Engineer: The target is the AAA ATPase AAA+ lid domain-containing protein from Bilateria, possibly just one domain of it, and the binder is a 68-residue minibinder.

Target sequence: MSYGFLVDSRKQLLQLNLRDVKLAEDVDCSYVARLLDGYSGADITNVCRDAAMMSMRRRIAGLTPEEIRSLPKEEVDLPVTQQDFIEAINKTGKSVSKQDLVKYEKWMREFGST

Starting binder: MSIDDLYKLYLEWKAEPDDPEKKRRAIRILRRIISHFENNPPAPGMSYLEHMRTLLLAQLFLNIIENA

Structure prediction before any mutation:
Amino acid sequence: MSYGFLVDSRKQLLQLNLRDVKLAEDVDCSYVARLLDGYSGADITNVCRDAAMMSMRRRIAGLTPEEIRSLPKEEVDLPVTQQDFIEAINKTGKSVSKQDLVKYEKWMREFGST
Amino acid sequence: MSIDDLYKLYLEWKAEPDDPEKKRRAIRILRRIISHFENNPPAPGMSYLEHMRTLLLAQLFLNIIENA
């Protein structure tokens, strides 16, 4: 029986979500998996989508719809960088932190007062 | 839904950008497309990259039209 498989499971989920996505050489999926401790499978899927969207958004920044239409598909498909993942995680982490604060405040009102 | 279909929708609005009915129709359709792509895996035959590019463009066009 292995108790370490939760990190491996998150890494496997990351690899599944990213199998069709180009990754920059600086991406360490094990590091990203560790940053996602406490995230649900749906959250991890959303982080991967957000990270990939950030790389594509960088490529098309400042372009008109007409210029974007002229781009080859492979030029929109920039490699997702470690920074793209960090930014996607931080965006989701802010939402989780806000939710955690709401849960904590509710708990304190119900059970923490005398 | 294809990227060409998204451009057709955008260009139909852009031809008459002051028509409030065309603006509302375009916004309604784009919101439906975005919701679909956010909540579903890629269609059969569509790569993950094509799925995300379509979603990104739909979001871009919605932002342009809403702020026009």
């Amino acid at each position: 029986m292995s108790y370490g498989f939760l990190v491996d499971s998150r890494k496997q989920l990351l690899q599944l979500n990213l199998r069709d996505v180009k990754l920059a050489e600086d991406v360490d999926c094990s590091y990203v998996a560790r940053l996602l401790d406490g995230y649900s499978g749906a959250d991890i899927t959303n982080v991967c989508r957000d990270a990939a969207m950030m790389s594509m958004r960088r490529r098309i920044a400042g372009l008109t719809p007409e210029e974007i239409r002229s781009l080859p598909k492979e030029e929109v498909d920039l490699p997702v960088t470690q920074q793209d993942f960090i930014e996607a995680i931080n965006k989701t982490g802010k939402s989780v932190s806000k939710q955690d604060l709401v849960k904590y405040e509710k708990w304190m009102r119900e059970f923490g007062s005398t | 839904m294809s990227i060409d279909d998204l451009y057709k929708l955008y260009l139909e609005w852009k031809a008459e950008p002051d028509d409030p009915e065309k603006k509302r129709r375009a916004i309604r359709i784009l919101r439906r497309i975005i919701s679909h792509f956010e909540n579903n895996p890629p269609a059969p035959g569509m790569s993950y990259l094509e799925h995300m590019r379509t979603l990104l463009l739909a979001q871009l066009f919605l932002n342009i039209i809403e702020n026009a």

How does it sit?

Analyst: Every structure and outcome here is a computational prediction, and none comes from an assay. Binder helix 3 makes most of the contact. Its Leu49, Met52, Leu55 and Leu56 cover a hydrophobic patch around target Met53 and Met56, Tyr48 touches target Val21, and Phe61 and Ile64 meet target Pro65. From helix 1, Tyr7 lies against target Pro65 and Arg69, and Asp4 forms a salt bridge with that arginine.

Engineer: Would Phe61Tyr change how the binder holds the target?

Analyst: Yes, it is predicted to bind more weakly. Phe61 rests on target Pro65, whereas the tyrosine variant has no reliable placement. The added hydroxyl may be unwelcome in a nonpolar contact. The starting design remains the reference, our best so far.

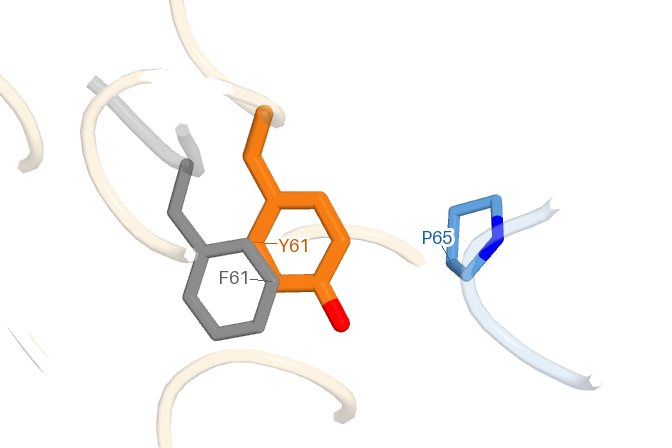
Phe61Tyr beside target Pro65, with the old side chain gray, the new one orange and target residues blue. The close-ups each come from a single predicted structure, whose polar contacts are dashed; the description keeps to bonds found in a majority of the models.

Engineer: Is Leu49Met+Leu55Glu likely to hurt the interaction?

Analyst: No, it should help, and this becomes the reference. Met49 keeps the leucine's contact with target Met56 and also reaches Val21 and Asp77. Position 55 trades a nonpolar contact with target Met53 for a salt bridge to target Arg49. Elsewhere, binder Arg53 pairs with target Asp77, and binder Leu57 meets target Ile68. Both the flexible methionine and the charge pairing could contribute.

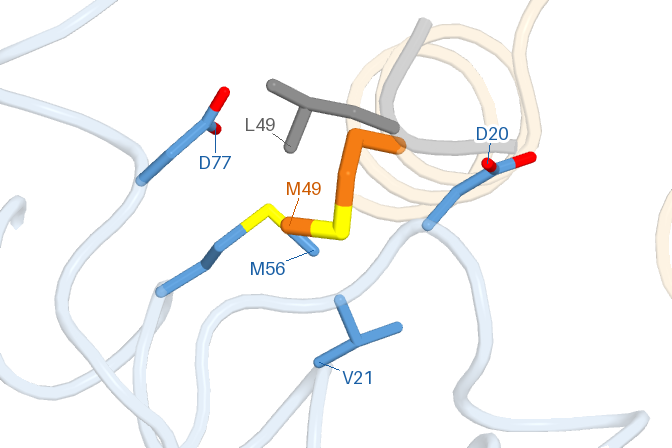
Leu49Met with target Asp20, Val21, Met56 and Asp77.

Engineer: Is Phe61Leu an upgrade?

Analyst: Yes, a predicted upgrade, and the new reference. Leucine still touches target Pro65, but the pose shifts. Binder Tyr7 exchanges its hydrogen bonds to the target backbone for one to Glu66, binder Ile3 reaches target Arg69, and binder Met49 leaves target Val21. The smaller hydrophobic side chain may let the helices settle more comfortably.

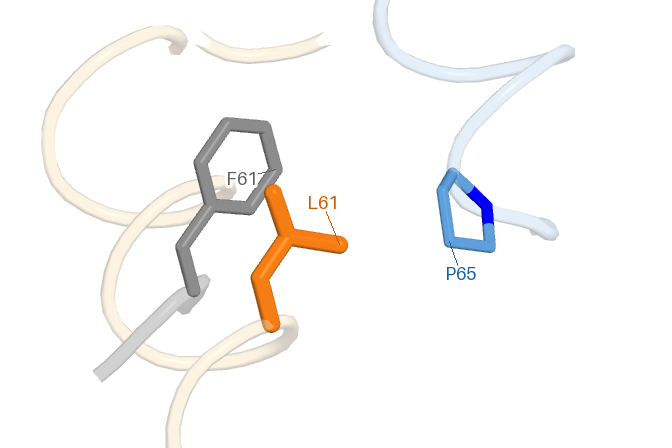
Phe61Leu beside target Pro65.

Engineer: A colleague thinks Tyr7Trp+Leu11Tyr+Tyr48Leu binds more poorly than the reference. Is that so?

Analyst: Yes, the prediction agrees. Trp7 stays against target Pro65 and Arg69, but the hydrogen bond to Glu66 passes to Tyr11, a position with no stable contact before. Residue 48 moves from target Val21 to Arg49. The pose shifts, separating binder Ile3 and Asp4 from target Arg69. Extra bulk on helix 1 could be responsible, though this step cannot isolate it.

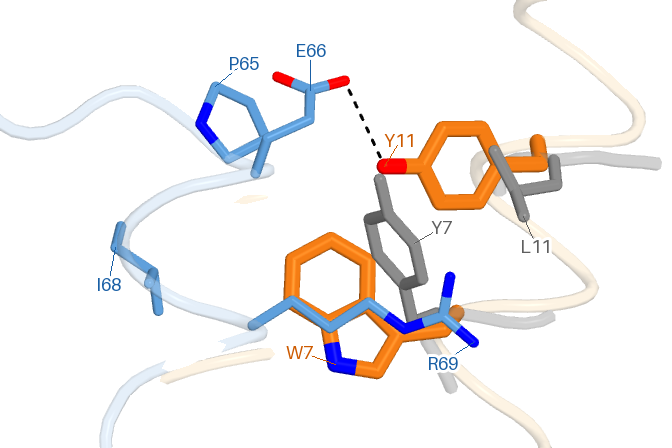
Tyr7Trp+Leu11Tyr with target Pro65, Glu66, Ile68 and Arg69.

Engineer: Would Tyr48Ser+Met49Lys make a difference?

Analyst: Yes, modelled binding is far weaker. Serine gives up the tyrosine's contact with target Val21. Lys49 keeps target Met56 and gains a salt bridge to Asp77, but loses Ala52 and Val76. The charge pair apparently cannot make up for the lost hydrophobic coverage.

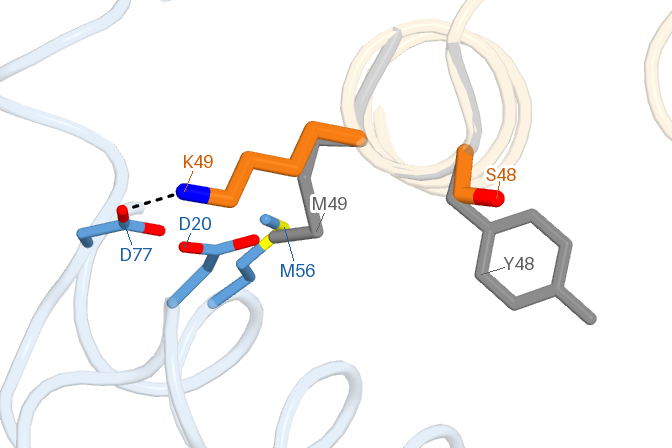
Tyr48Ser+Met49Lys with target Asp20, Met56 and Asp77, the old binder overlaid on the new pose.

Engineer: Should we expect Tyr7Phe+Met52Ala+Arg53Ile to hurt?

Analyst: Yes, it likely hurts a great deal. Phe7 keeps the ring contacts but has no hydroxyl for target Glu66. Ala52 no longer reaches target Arg49 or Ala52. Binder Arg53 lies along target Met56, Ile68 and Val76 and donates hydrogen bonds to the backbone of Ile68, Arg69 and Leu71, while isoleucine retains only Val76. The pose shifts, and any of these losses could matter.

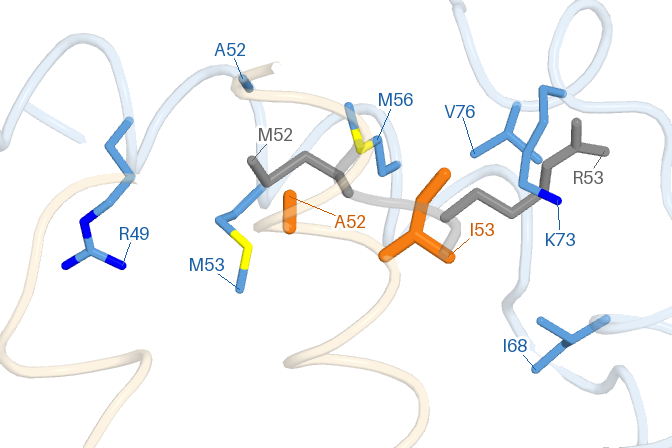
Met52Ala+Arg53Ile with target residues including Ala52, Met53, Met56, Ile68 and Val76.

Engineer: Does Leu57Phe+Leu61Val count as an upgrade?

Analyst: No, it is a predicted downgrade. Phe57 touches target Pro65 and Ile68 just as leucine does, while the shorter Val61 falls away from Pro65. Binder Arg53 also loses target Ile68. The ring may crowd its neighbors, or valine may leave a gap.

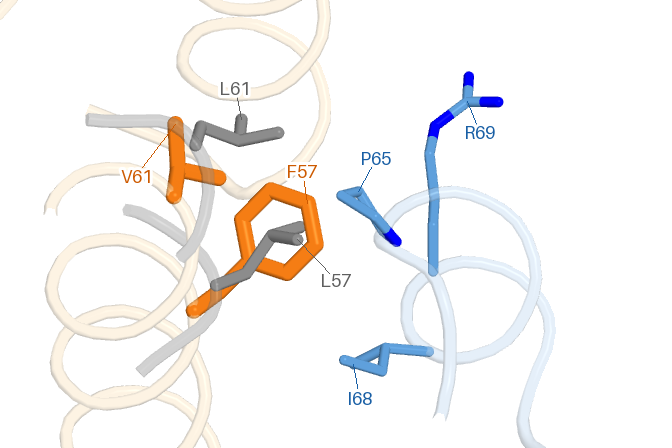
Leu57Phe+Leu61Val with target Pro65, Ile68 and Arg69.

Engineer: My colleague expects poorer binding from Ile3Phe+Glu50Ala. Do you?

Analyst: Yes, the computed binding is much poorer. Phe3 adds target Ile68 to the existing Arg69 contact, and Ala50 drops a marginal brush with Val76. Meanwhile, binder Tyr7 loses its hydrogen bond to target Glu66, and binder Met49 and Arg53 lose some packing. These indirect losses may outweigh the ring's gain.

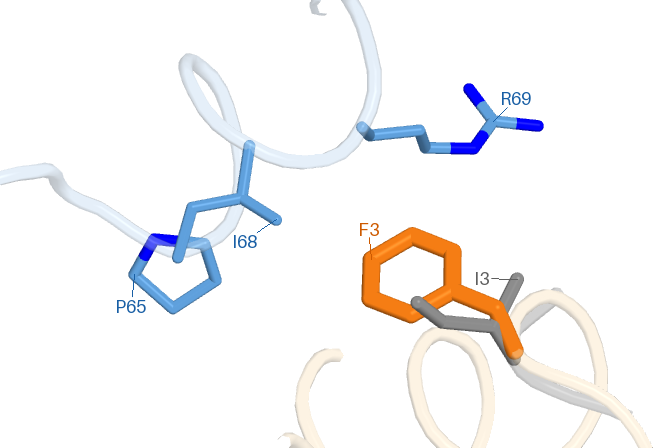
Ile3Phe with target Pro65, Ile68 and Arg69.

Engineer: Would the binder behave differently with Tyr7Leu+Leu56Pro?

Analyst: Yes, it is expected to bind more weakly, and in another pose. Leu7 lands on target Met53, Met56 and Arg57, where binder Leu56 sits in the reference. Pro56 moves to target Pro65, Ile68 and Arg69, roughly the tyrosine's site. Proline lacks the backbone NH that a helix relies on, so it may distort helix 3.

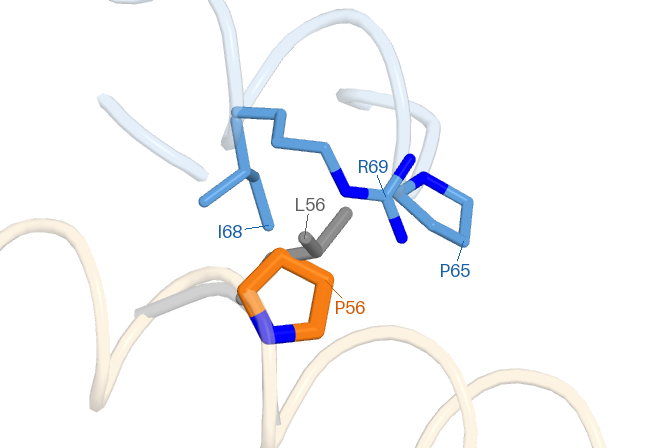
Leu56Pro with target Pro65, Ile68 and Arg69, the old binder overlaid on the new pose.

Engineer: Is Tyr7Trp on its own likely to do harm?

Analyst: Yes, the predicted harm is large. Tryptophan still touches target Pro65, Glu66 and Arg69, but loses the hydrogen bond to Glu66, which binder Tyr10 picks up. Binder Ile3 leaves target Arg69, and binder Arg53 loses target Met56 and its backbone bond to Ile68. This single mutation suggests that tyrosine's size and hydroxyl suit the site better than a larger ring.

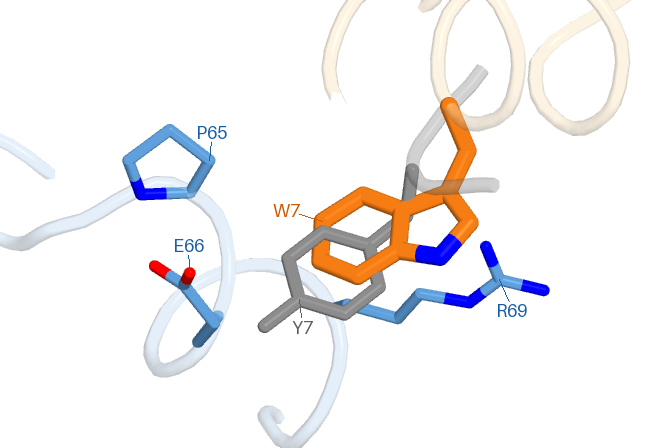
Tyr7Trp with target Pro65, Glu66 and Arg69.

Engineer: Is Tyr7Asn+Met52Asn+Leu60Ile an improvement?

Analyst: No, it is a steep predicted downgrade, with no trustworthy pose from which to read new contacts. In the reference, Tyr7 and Leu60 touch target Pro65, and Met52 covers target Met53 and Met56. Small, polar asparagines probably suit these surfaces poorly, but the isoleucine's share is unknown.

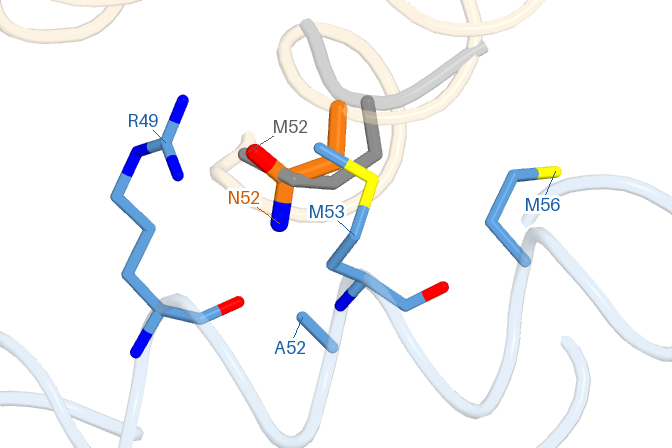
Met52Asn with target Arg49, Ala52, Met53 and Met56, the variant overlaid on the earlier design's pose.

Engineer: Is my colleague correct that Met49Tyr+Met52Gly weakens binding?

Analyst: Yes, severely, according to the prediction. Tyr49 keeps target Met56 and Val76 and trades Ala52 for Asp77. Glycine only grazes the target methionines that Met52 covers, and binder Arg53 loses target Met56 and Val76. Glycine may both leave a cavity and loosen the helix, although the tyrosine could share the blame.

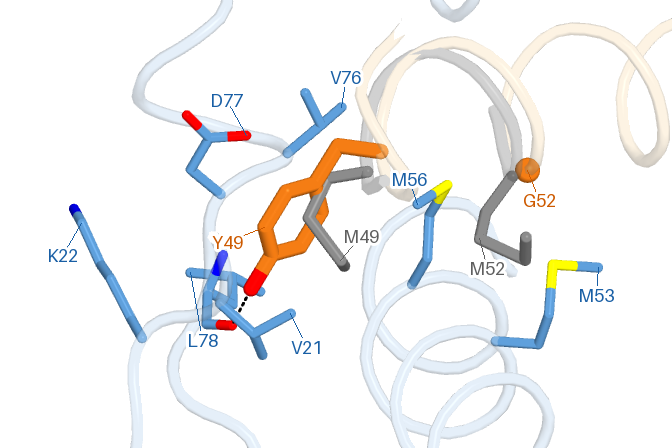
Met49Tyr+Met52Gly with target residues including Met53, Met56, Val76 and Asp77.

Engineer: Would Tyr7Gln+Phe37Gln+Arg53Tyr alter binding?

Analyst: Yes, it is predicted to be far weaker, and the binder finds no dependable position. Phe37 only skims target Arg49 in the reference, whereas Tyr7 and Arg53 each combine packing with hydrogen bonds. Replacing those anchors is a plausible cause, though Phe37 might also support the binder's fold.

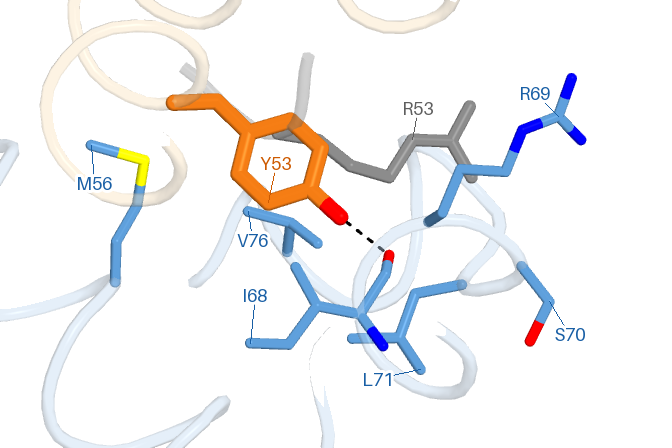
Arg53Tyr with target Met56, Ile68, Arg69, Ser70, Leu71 and Val76.

Engineer: Is Asp4Thr+Ser47Thr+Tyr48His likely to cost anything?

Analyst: Yes, it should weaken the interaction greatly. Neutral Thr4 cannot keep the salt bridge to target Arg69. Thr47 loses serine's faint contact with target Asp77, and His48 loses target Val21. The pose shifts too, perhaps because separate ends of the interface loosen together.

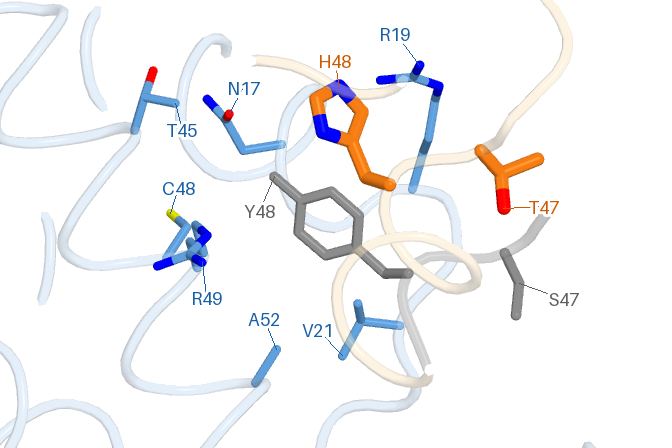
Ser47Thr+Tyr48His with target residues including Val21, Cys48, Arg49 and Ala52.

Engineer: Would you call Asp4Val+Tyr48Lys an upgrade?

Analyst: No, a large downgrade in the model. Valine loses the salt bridge and any stable contact with target Arg69. Lys48 only brushes target Asp20 and Val21, without pairing with the acid. As in the previous step, the charge at 4 and the packing at 48 go together, so their costs cannot be separated.

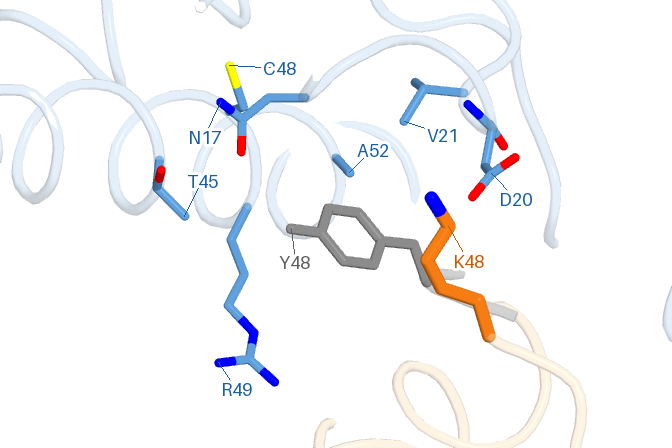
Tyr48Lys with target residues including Asp20, Val21, Arg49 and Ala52.

Engineer: My colleague suspects Met49Leu+Arg53Asp is a poorer binder. Is it?

Analyst: Yes, it is predicted to be much poorer, and the pose changes. Leu49 holds none of methionine's contacts, and Asp53 merely grazes target Arg57 and Ile60. Leucine does make contact at 49 in the starting design, so I suspect the aspartate. It is short and negative, and cannot replace arginine's hydrogen bonds to backbone carbonyls.

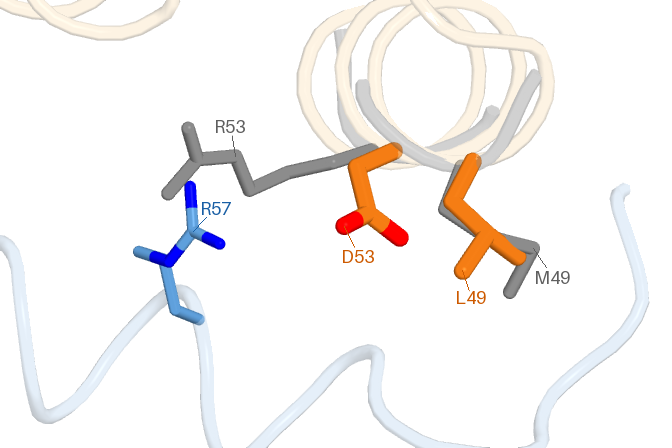
Met49Leu+Arg53Asp with target Arg57, the old binder overlaid on the new pose.

Engineer: Would Ile29Leu+Tyr48Leu+Met52Val bind any differently?

Analyst: Yes, more strongly in the prediction, so it becomes the reference. Position 29 has no lasting target contact either way. Leu48 keeps target Val21 and adds Arg49 and Ala52, while Val52 gives up target Arg49 but retains Ala52, Met53 and Met56. These compact hydrophobic residues may fit well side by side. None can take sole credit, especially since Tyr48Leu also appears in an earlier, losing combination.

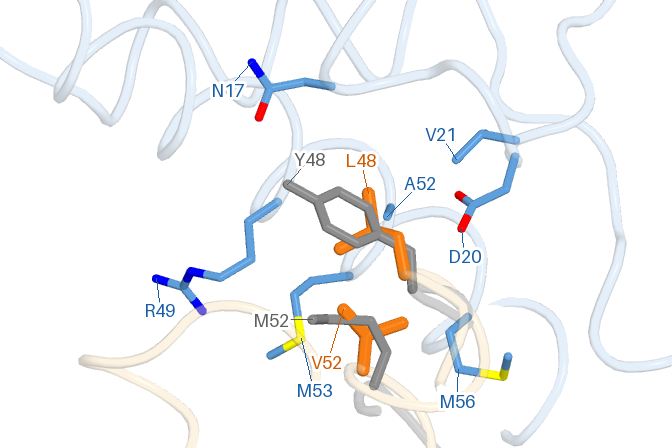
Tyr48Leu+Met52Val with target residues including Val21, Arg49, Ala52, Met53 and Met56.

Engineer: Is Leu57Tyr likely to hurt?

Analyst: Yes, it likely does, so the reference stays. Tyrosine keeps target Pro65 and Ile68 and adds a hydrogen bond to the Pro65 backbone. However, binder Tyr7 loses target Pro65, and binder Met49 moves from target Met56 and Val76 to Val21 and Asp77. As with phenylalanine here, the ring may disturb the surrounding fit.

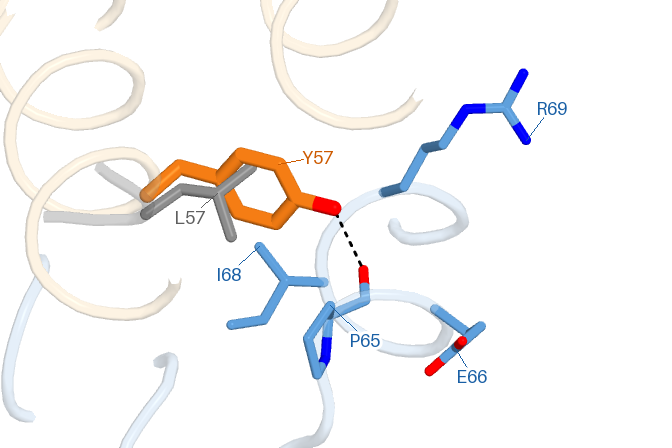
Leu57Tyr with target Pro65, Glu66, Ile68 and Arg69.

Engineer: Which design comes out best overall?

Analyst: The one carrying Ile29Leu+Tyr48Leu+Leu49Met+Met52Val+Leu55Glu+Phe61Leu. It is predicted to bind far better than the start, with a confidently modelled interface.

Final binder: MSIDDLYKLYLEWKAEPDDPEKKRRAIRLLRRIISHFENNPPAPGMSLMEHVRTELLAQLLLNIIENA

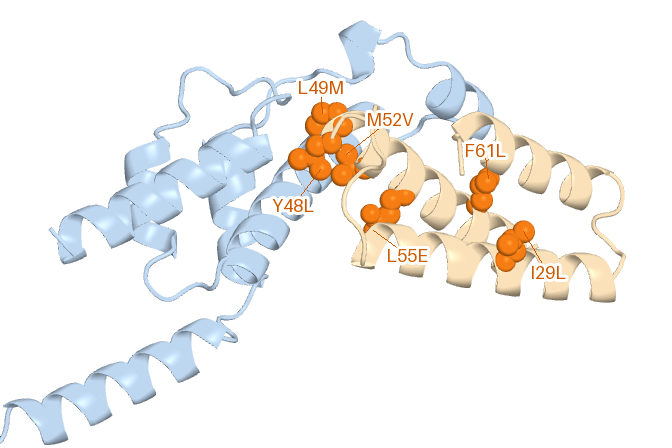
The final complex, with the target pale blue, the binder pale orange and side chains that differ from the start as orange spheres.

Engineer: So what does this target want from a binder?

Analyst: The predictions favor a mostly aliphatic face on helix 3. Binder Leu48, Met49, Val52 and Leu56 cover the target surface formed by Val21, Ala52, Met53, Met56 and Ile60. Binder Leu57, Leu60, Leu61 and Ile64 gather around target Pro65.

They also favor well-placed polar partners: binder Asp4 for target Arg69, Glu55 for target Arg49, Tyr7 for target Glu66, and Arg53 for the target backbone at Ile68 and Leu71.

They disfavor tryptophan at 7 and aromatic rings at 57 or 61. Variants with small or polar residues at 48, alanine, glycine or asparagine at 52, proline at 56, or replacements for Asp4 or Arg53 also fare poorly, though that evidence comes from combined mutations. Avoid adding a hydrogen bond or salt bridge at the expense of the packing around it.